# Editing a two-helix interface against a Ferrovum UPF0125 protein

Target, UPF0125 protein G3I08_09960 from Ferrovum (possibly one domain of it): MDVTVVYALPEHQFIRKVRVSDTALIADALAASGVLEKYPDIDWAREAIGVWGRVRSLTTPLRPGDRVEIYRPRQVDPKAQRRSRLKSS

Starting minibinder, 92 residues: SEEVRRELFDFKNDLAMFRIFLSVLRSLRSRKGASREKIRKVLKQVLKLRRLAKESMRFFLRAAFGGSEEGREIARRIDAMIEEEFEEVMRQ

Computed backbone of the complex, before any changes:
């Protein structure tokens, strides 16, 4: 099936249509698009990724024609407070 | 429970991102002419994501098992799995 990976950057957009298996997950589309290899300096742990405007897990199955979207990172890492509590307990 | 579901989501997502970047690293290390600088940058991401996946795992297992010995044993097994996946790629 064909899906599209989109990452809106300040000066341009990354847009890549990729061919993936009929059982592909969001993770497979990201890998096939080359976006991770192209932007290795981005803090990918903080990026939110989804389909058609909704954040989804990377293990979410794709449907033909899905638009995989990489959203801007949150200004505050929501996991940072949890990590602080883990250390204190 | 809502907390357990939220923590599971974060762990699954961090683990998936670790595995994707690990596969990118494997591909770069096997490719002729791959940039050493790009390999180093991707490795840096893999190391960060390994740490974050283990951290998310601990949050999830604490939420699900309340710090029990059962939860700690599962954590040790998943930690070993993550390490073996990483070491396999580095042995190339």
């Amino acid at each position: 099936m064909d899906v599209t990976v989109v990452y809106a950057l300040p000066e341009h957009q990354f847009i890549r249509k990729v061919r993936v298996s009929d059982t592909a997950l969001i993770a497979d589309a990201l890998a096939a698009s080359g976006v991770l290899e192209k932007y290795p300096d981005i803090d990918w742990a903080r990026e939110a990724i989804g389909v058609w405007g909704r954040v989804r897990s990377l293990t979410t199955p794709l449907r033909p024609g899905d638009r995989v979207e990489i959203y801007r990172p949150r200004q505050v890492d929501p996991k940072a407070q949890r990590r602080s509590r883990l250390k204190s307990s | 429970s809502e907390e357990v579901r939220r923590e599971l989501f974060d762990f699954k997502n961090d683990l998936a991102m670790f595995r994707i970047f690990l596969s990118v690293l494997r591909s770069l290390r096997s490719r002729k002419g791959a940039s050493r600088e790009k390999i180093r940058k991707v490795l840096k991401q893999v190391l960060k994501l390994r740490r974050l996946a283990k951290e998310s795992m601990r949050f999830f297992l604490r939420a699900a098992f309340g710090g029990s010995e059962e939860g700690r044993e599962i954590a040790r097994r998943i930690d070993a799995m993550i390490e073996e996946e990483f070491e396999e790629v580095m042995r190339q």

The site had a hydrophobic patch made of target A27, L30, A31, L36, W44 and L58, bordered by the acidic E37, D41 and D43. Binder helix 1 lay across the patch, while the following loop and helix 2 met the acidic edge. Both helices also reached a basic stretch of the target that included K79, R82 and R83. All structures and binding outcomes described here were computed, not measured. Each round was compared with the reference, meaning the best design so far.

## Round 1: K38E

In the model, K38E rendered the binder far less sticky toward the target. Binder K38, on helix 2, had rested against target E37, and the variant had no reliable pose. The edit probably placed two negative charges side by side. The starting design remained the reference.

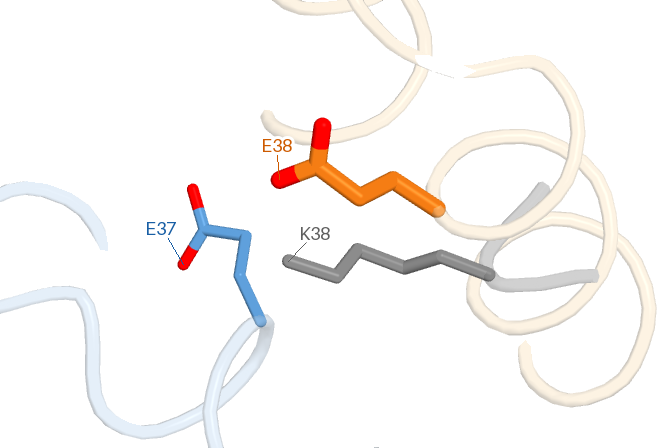
K38E beside target E37, with the old side chain gray, the new one orange and the target blue. Here and below, any dashes link polar atoms that lie close in one sampled model; the text follows the consensus of the predictions, so the two can differ.

## Round 2: R31H+K38H

With R31H+K38H, the binder was expected to bind much less tightly. Binder loop residue R31 had formed a salt bridge with target E37, which binder K38 also touched. Histidine is shorter and mostly uncharged, which may explain why the complex became uncertain, though the two effects could not be separated. Neither edit was kept.

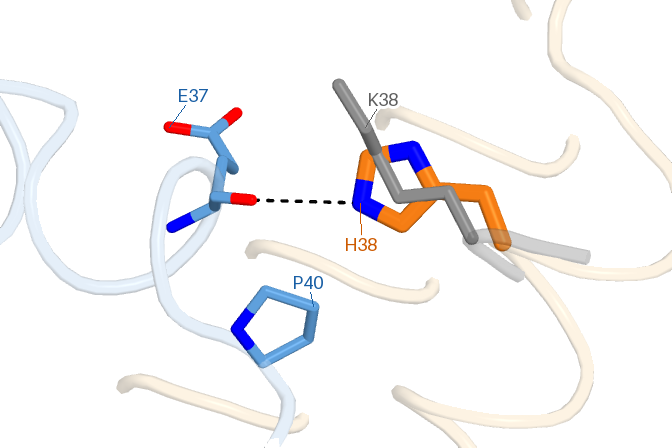
K38H with target E37 and P40.

## Round 3: R31Y+K38H+F59I

R31Y+K38H+F59I seemed to hurt predicted binding badly. It removed both positive charges near target E37 and shrank binder F59, a helix 2 residue that had lain against target R82, R83 and L86. No dependable pose emerged. Charge loss was a plausible cause, as in round 2, and the set was dropped.

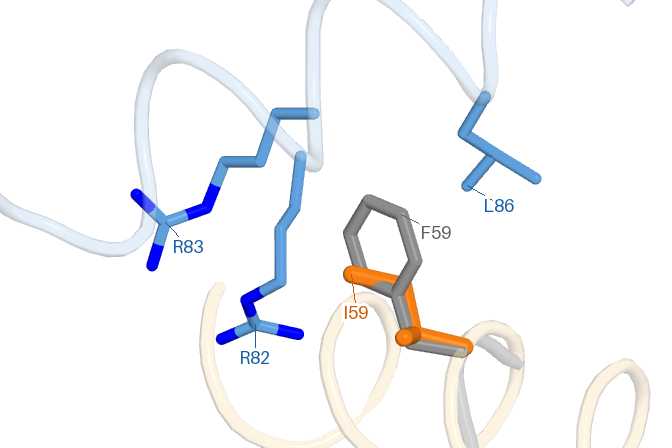
F59I laid onto the earlier design's pose, with target R82, R83 and L86.

## Round 4: F59L

F59L left the modelled binder about as sticky as before. Leucine still reached target R82 and L86 but missed R83, and binder D10 lost touch with target K79. The aromatic ring appeared dispensable. The reference was unchanged.

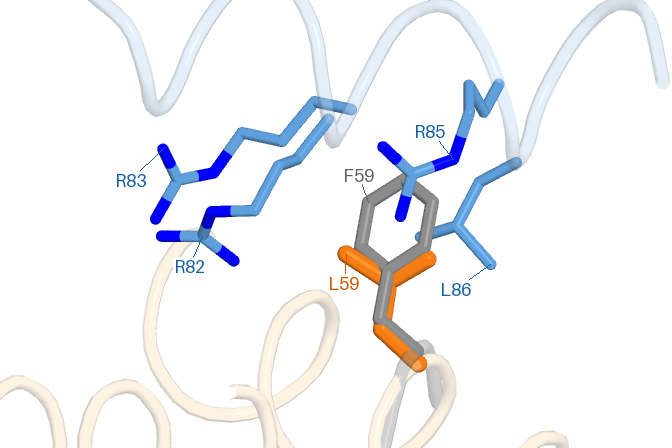
F59L with target R82, R83, R85 and L86.

## Round 5: Q45Y

With Q45Y, much weaker binding was predicted. Binder Q45, on helix 2, had hydrogen bonded to the backbone of target P40 and I42. Such bonds depend on distance and direction, and a bulky, rigid tyrosine probably could not stand in for the amide. The variant could not be placed with confidence and was discarded.

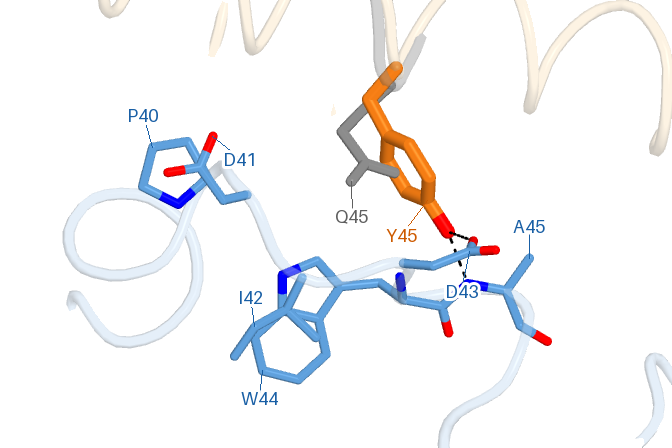
Q45Y with target P40 through A45.

## Round 6: I20L

I20L seemed to help predicted binding. On binder helix 1, isoleucine had touched target A27, A31 and L36, whereas leucine touched A27, L30 and L36. The two are equal in size, but leucine branches farther from the backbone and favors helices more, so either fit or helix stability could have contributed. This variant became the reference.

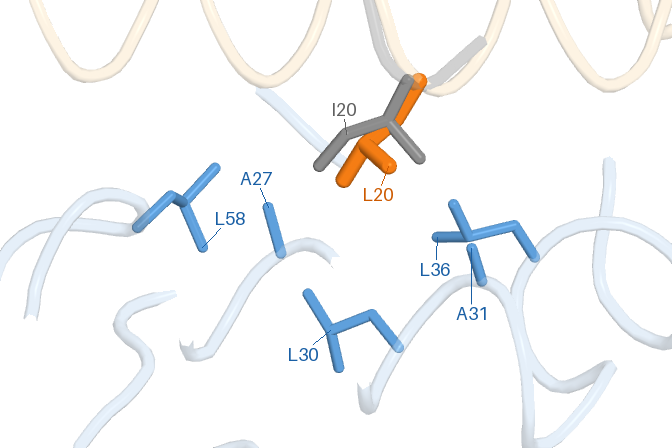
I20L among target A27, L30, A31, L36 and L58.

## Round 7: N13Q+F59L

In the model, N13Q+F59L made the binder neither noticeably more nor less sticky. Like the asparagine it replaced on helix 1, binder Q13 touched target S57 and hydrogen bonded to the L58 backbone, suggesting that a longer amide could do the same job. Binder L59 had no stable contact, K38 lost the salt bridge it made to target E37 in the reference, and binder L20 gained target A31. The edits were not kept.

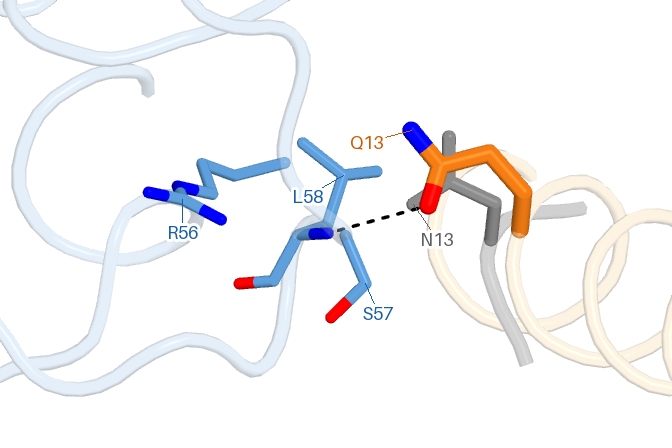
N13Q with target R56, S57 and L58.

## Round 8: F59L

With F59L alone, the binder was expected to bind about as tightly as the reference. Leucine again missed target R83. Binder E7 and D14 gained salt bridges to target R85 and R82 respectively, and binder E55 reached target L86, while binder M17 lost target W44. These shifts brought no clear benefit, so the reference stood.

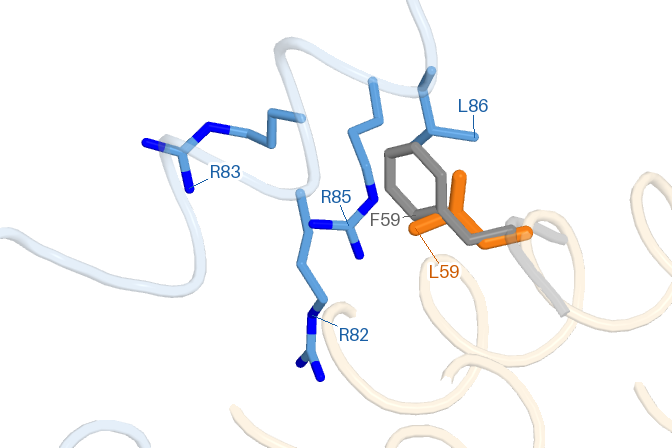
F59L near target R82, R83, R85 and L86.

## Round 9: L20I+R62L

L20I+R62L appeared to hurt computed binding. Isoleucine returned to target A31 at the expense of L30, while binder position 62, on helix 2, only grazed target L86 as either residue. Since round 6 had isolated the opposite swap, the reversal at position 20 was the likelier cause. The reference retained L20 and R62.

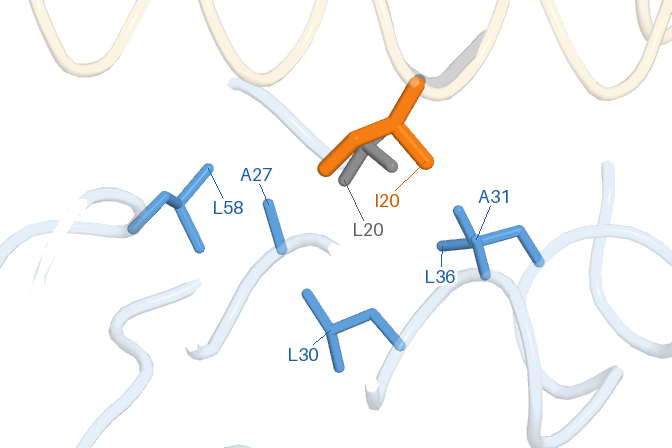
L20I among target A27, L30, A31, L36 and L58.

## Round 10: K38E

K38E rendered the modelled binder far less sticky on this background too. In the reference, binder K38 both leaned on target E37 and formed a salt bridge with it. Glutamate left no trustworthy pose, consistent with attraction turning into repulsion, and was dropped.

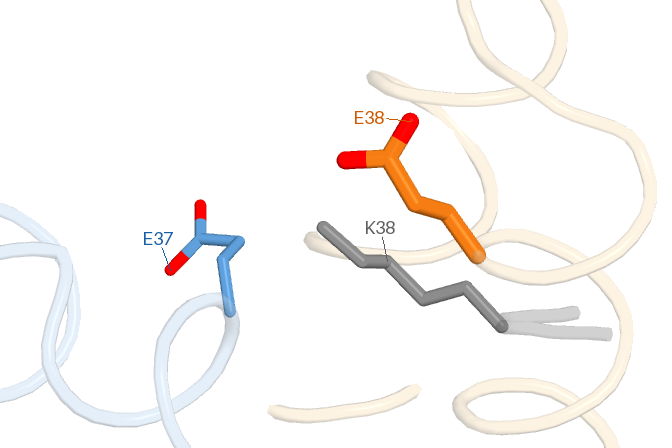
K38E next to target E37.

## Round 11: E7K+D10E+L20A

With E7K+D10E+L20A, the binder was expected to bind more tightly. On helix 1, binder E7 and D10 had formed salt bridges with target R82, but neither K7 nor E10 held a lasting contact. The bridges from binder D14 to target K79 and from binder E55 to target R83 also disappeared.

Binder A20 only brushed target A27, A31 and L36, yet its neighbors gained contacts: N13 hydrogen bonded to target S57, M17 reached target L36, and V24 met target A31. Small, helix-friendly alanine may have let helix 1 settle onto the patch as the basic stretch was released, although no edit could be credited alone. All three entered the reference.

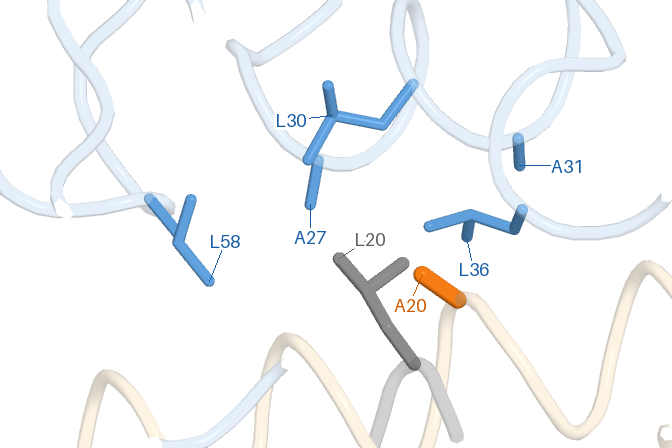
L20A among target A27, L30, A31, L36 and L58.

## Round 12: R6Q+A20Y+S23F

R6Q+A20Y+S23F seemed to damage predicted binding severely. On helix 1, binder R6 had no regular partner, while A20 and S23 both lightly touched target A31. Two aromatic rings probably crowded this close approach, and the pose became unreliable. The set was discarded.

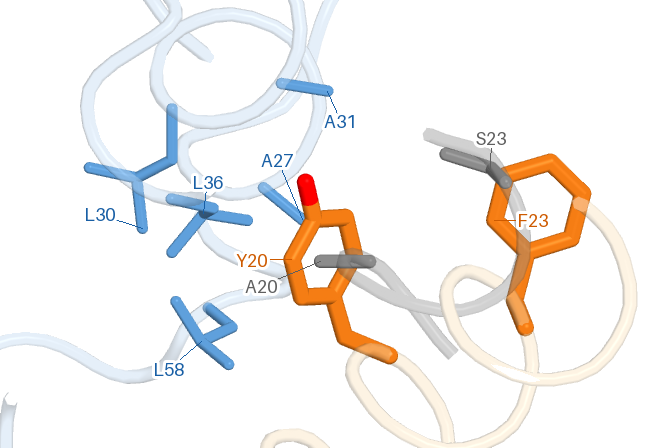
A20Y and S23F with target A27, L30, A31, L36 and L58.

## Round 13: V42E

In the model, V42E made the binder much less sticky. Binder V42, on helix 2, had only skimmed target P40, so that contact hardly explained the loss of a dependable pose. Glutamate may have been repelled by the acidic edge or disturbed the binder's own packing. Valine stayed.

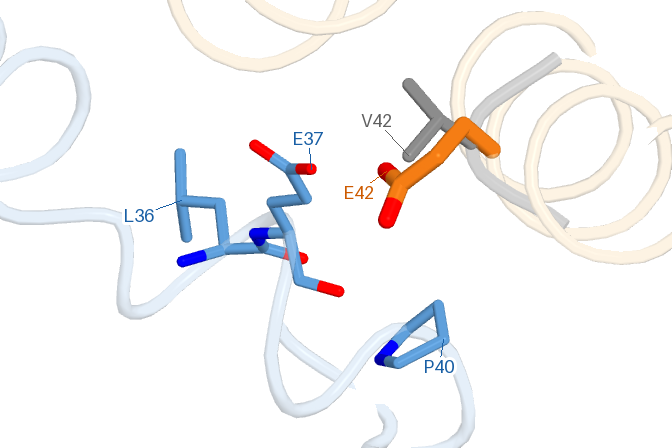
V42E with target L36, E37 and P40.

## Round 14: R6W+N13Y

With R6W+N13Y, far looser binding was expected. Binder position 6 had no lasting contact before or after. Binder N13 had hydrogen bonded to target S57 and the L58 backbone; tyrosine bonded instead to the backbone of target W44 and E47 and lay against A45 and L58. Binder M17 also lost target L36. The new bonds apparently did not make up for the old arrangement, and neither edit was kept.

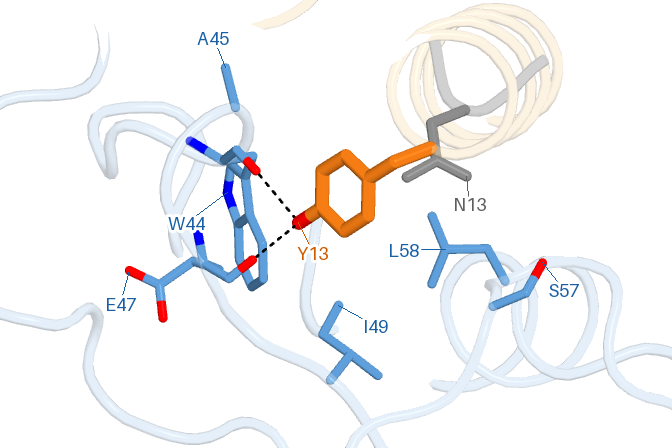
N13Y with target W44, A45, E47, I49, S57 and L58.

## Round 15: N13F+M17V+R31N

N13F+M17V+R31N appeared to hurt computed binding greatly, and the pose was uncertain. Phenylalanine lacked the hydrogen-bonding amide of binder N13. Valine was shorter than binder M17, which had spanned target L36, W44 and L58, and asparagine lacked the charge that binder R31 had offered target E37. Any of these could have contributed, and all were dropped.

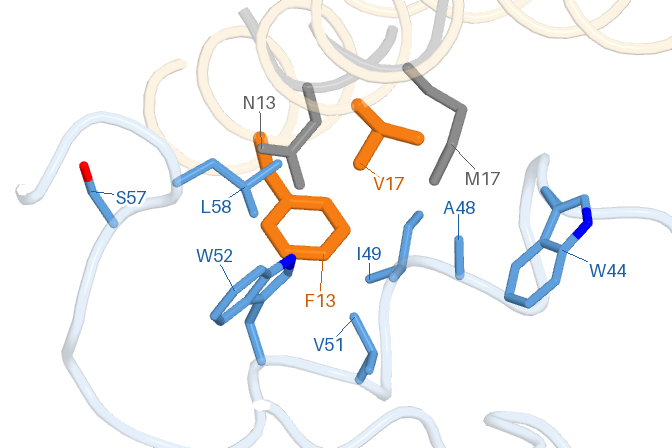
N13F and M17V with target residues including W44, I49, S57 and L58.

## Round 16: K12Y+K38R+K41D

K12Y+K38R+K41D rendered the modelled binder far less sticky. Binder R38 preserved the salt bridge to target E37. Further along helix 2, binder D41 still touched target P40 but lost the bridge that lysine had made to target D41. On helix 1, Y12 only grazed target T59, where K12 had rested, and binder F9 lost target S57. The charge reversal was the leading suspect, though it was not isolated. The reference was unchanged.

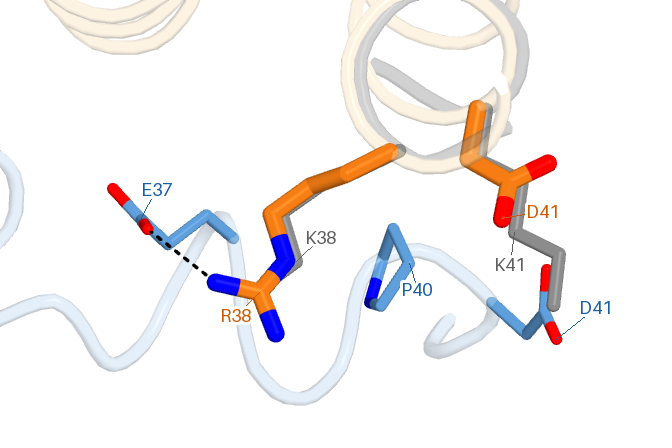
Binder edits K41D and K38R with target E37, P40 and D41.

## Round 17: F59L

With F59L, the binder was expected to bind about as tightly as before. In this reference, neither phenylalanine nor leucine at binder position 59 stayed in contact with the target, which probably left the edit little to affect. F59 was retained.

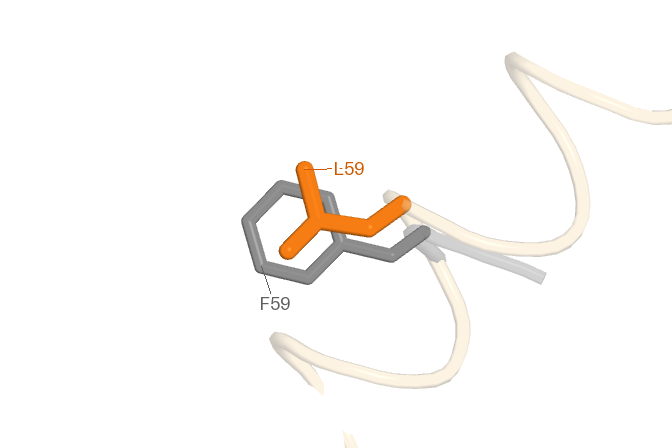
F59L, with no target residue close enough to be drawn.

## Round 18: F21Q+L49F

F21Q+L49F seemed to help predicted binding. On helix 1, binder F21 had covered target L36 and W44, whereas Q21 touched only L36. On helix 2, binder L49 had scarcely reached target A45, whereas F49 lay against both W44 and A45. In effect, the ring facing target W44 moved from one helix to the other, perhaps to a better angle. The pair entered the reference together.

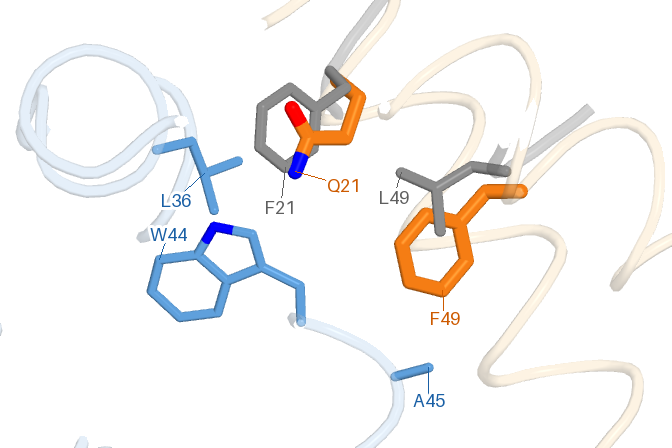
F21Q and L49F with target L36, W44 and A45.

## Round 19: K12L+N13D+Q21F

In the model, K12L+N13D+Q21F left the binder about equally sticky. Binder L12 made only glancing contact with target T59, while binder D13 kept the hydrogen bond to the target L58 backbone and added one to S57. Binder F21 regained target W44, but M17 lost it, and binder V24 lost target A31. Restoring F21 without a clear cost hinted that F49 had mattered more in round 18, although the accompanying edits left that unproven. The reference stood.

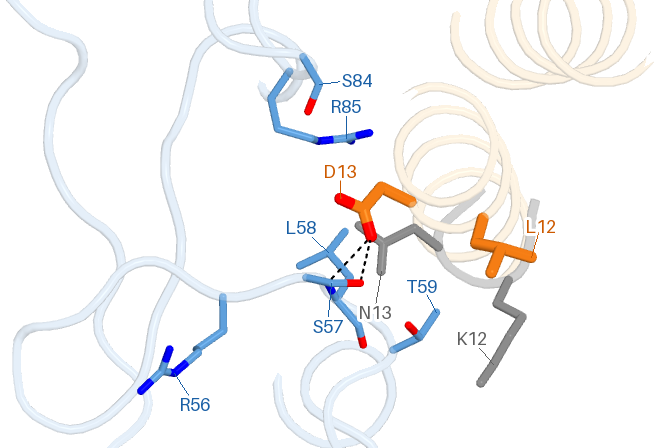
N13D and K12L with target R56, S57, L58, T59, S84 and R85.

## The resulting design: E7K+D10E+I20A+F21Q+L49F

The best design came from round 18 and was predicted to bind far better than the start.

Final sequence: SEEVRRKLFEFKNDLAMFRAQLSVLRSLRSRKGASREKIRKVLKQVLKFRRLAKESMRFFLRAAFGGSEEGREIARRIDAMIEEEFEEVMRQ

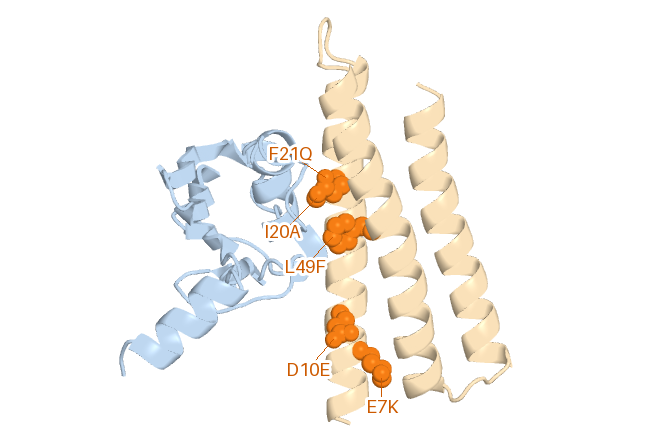
The whole final complex, with the target pale blue, the binder pale orange and side chains that differ from the start as orange spheres.

## What this target wants from a binder

The predictions favored positive side chains along the acidic edge: binder R31 and K38 at target E37, binder K41 at target D41, and binder K48 at target D43. Every variant with an acid at binder position 38, 41 or 42 fared far worse, although only K38E and V42E were tried alone.

They also favored slim polar side chains that could hydrogen bond to the target backbone, with binder Q45 at target P40 and I42, and binder N13 at target L58. Variants carrying glutamine or aspartate at position 13 held level, while those with an aromatic ring at 13 or 45 fell sharply.

Over the hydrophobic patch, the favored arrangement had flexible binder M17 across target L36, W44 and L58, supported by binder A16 and V24, with aromatic binder F49 against target W44 and A45. At binder position 20, leucine outperformed isoleucine and alanine belonged to the best combination, whereas rings at 20 and 23 together were best avoided. Binder F9 and K12 extended the interface along target R56, S57 and T59. Contacts with the basic stretch from target K79 onward appeared expendable, and the strongest predicted binding rested on the patch, its neighboring backbone and the acidic edge.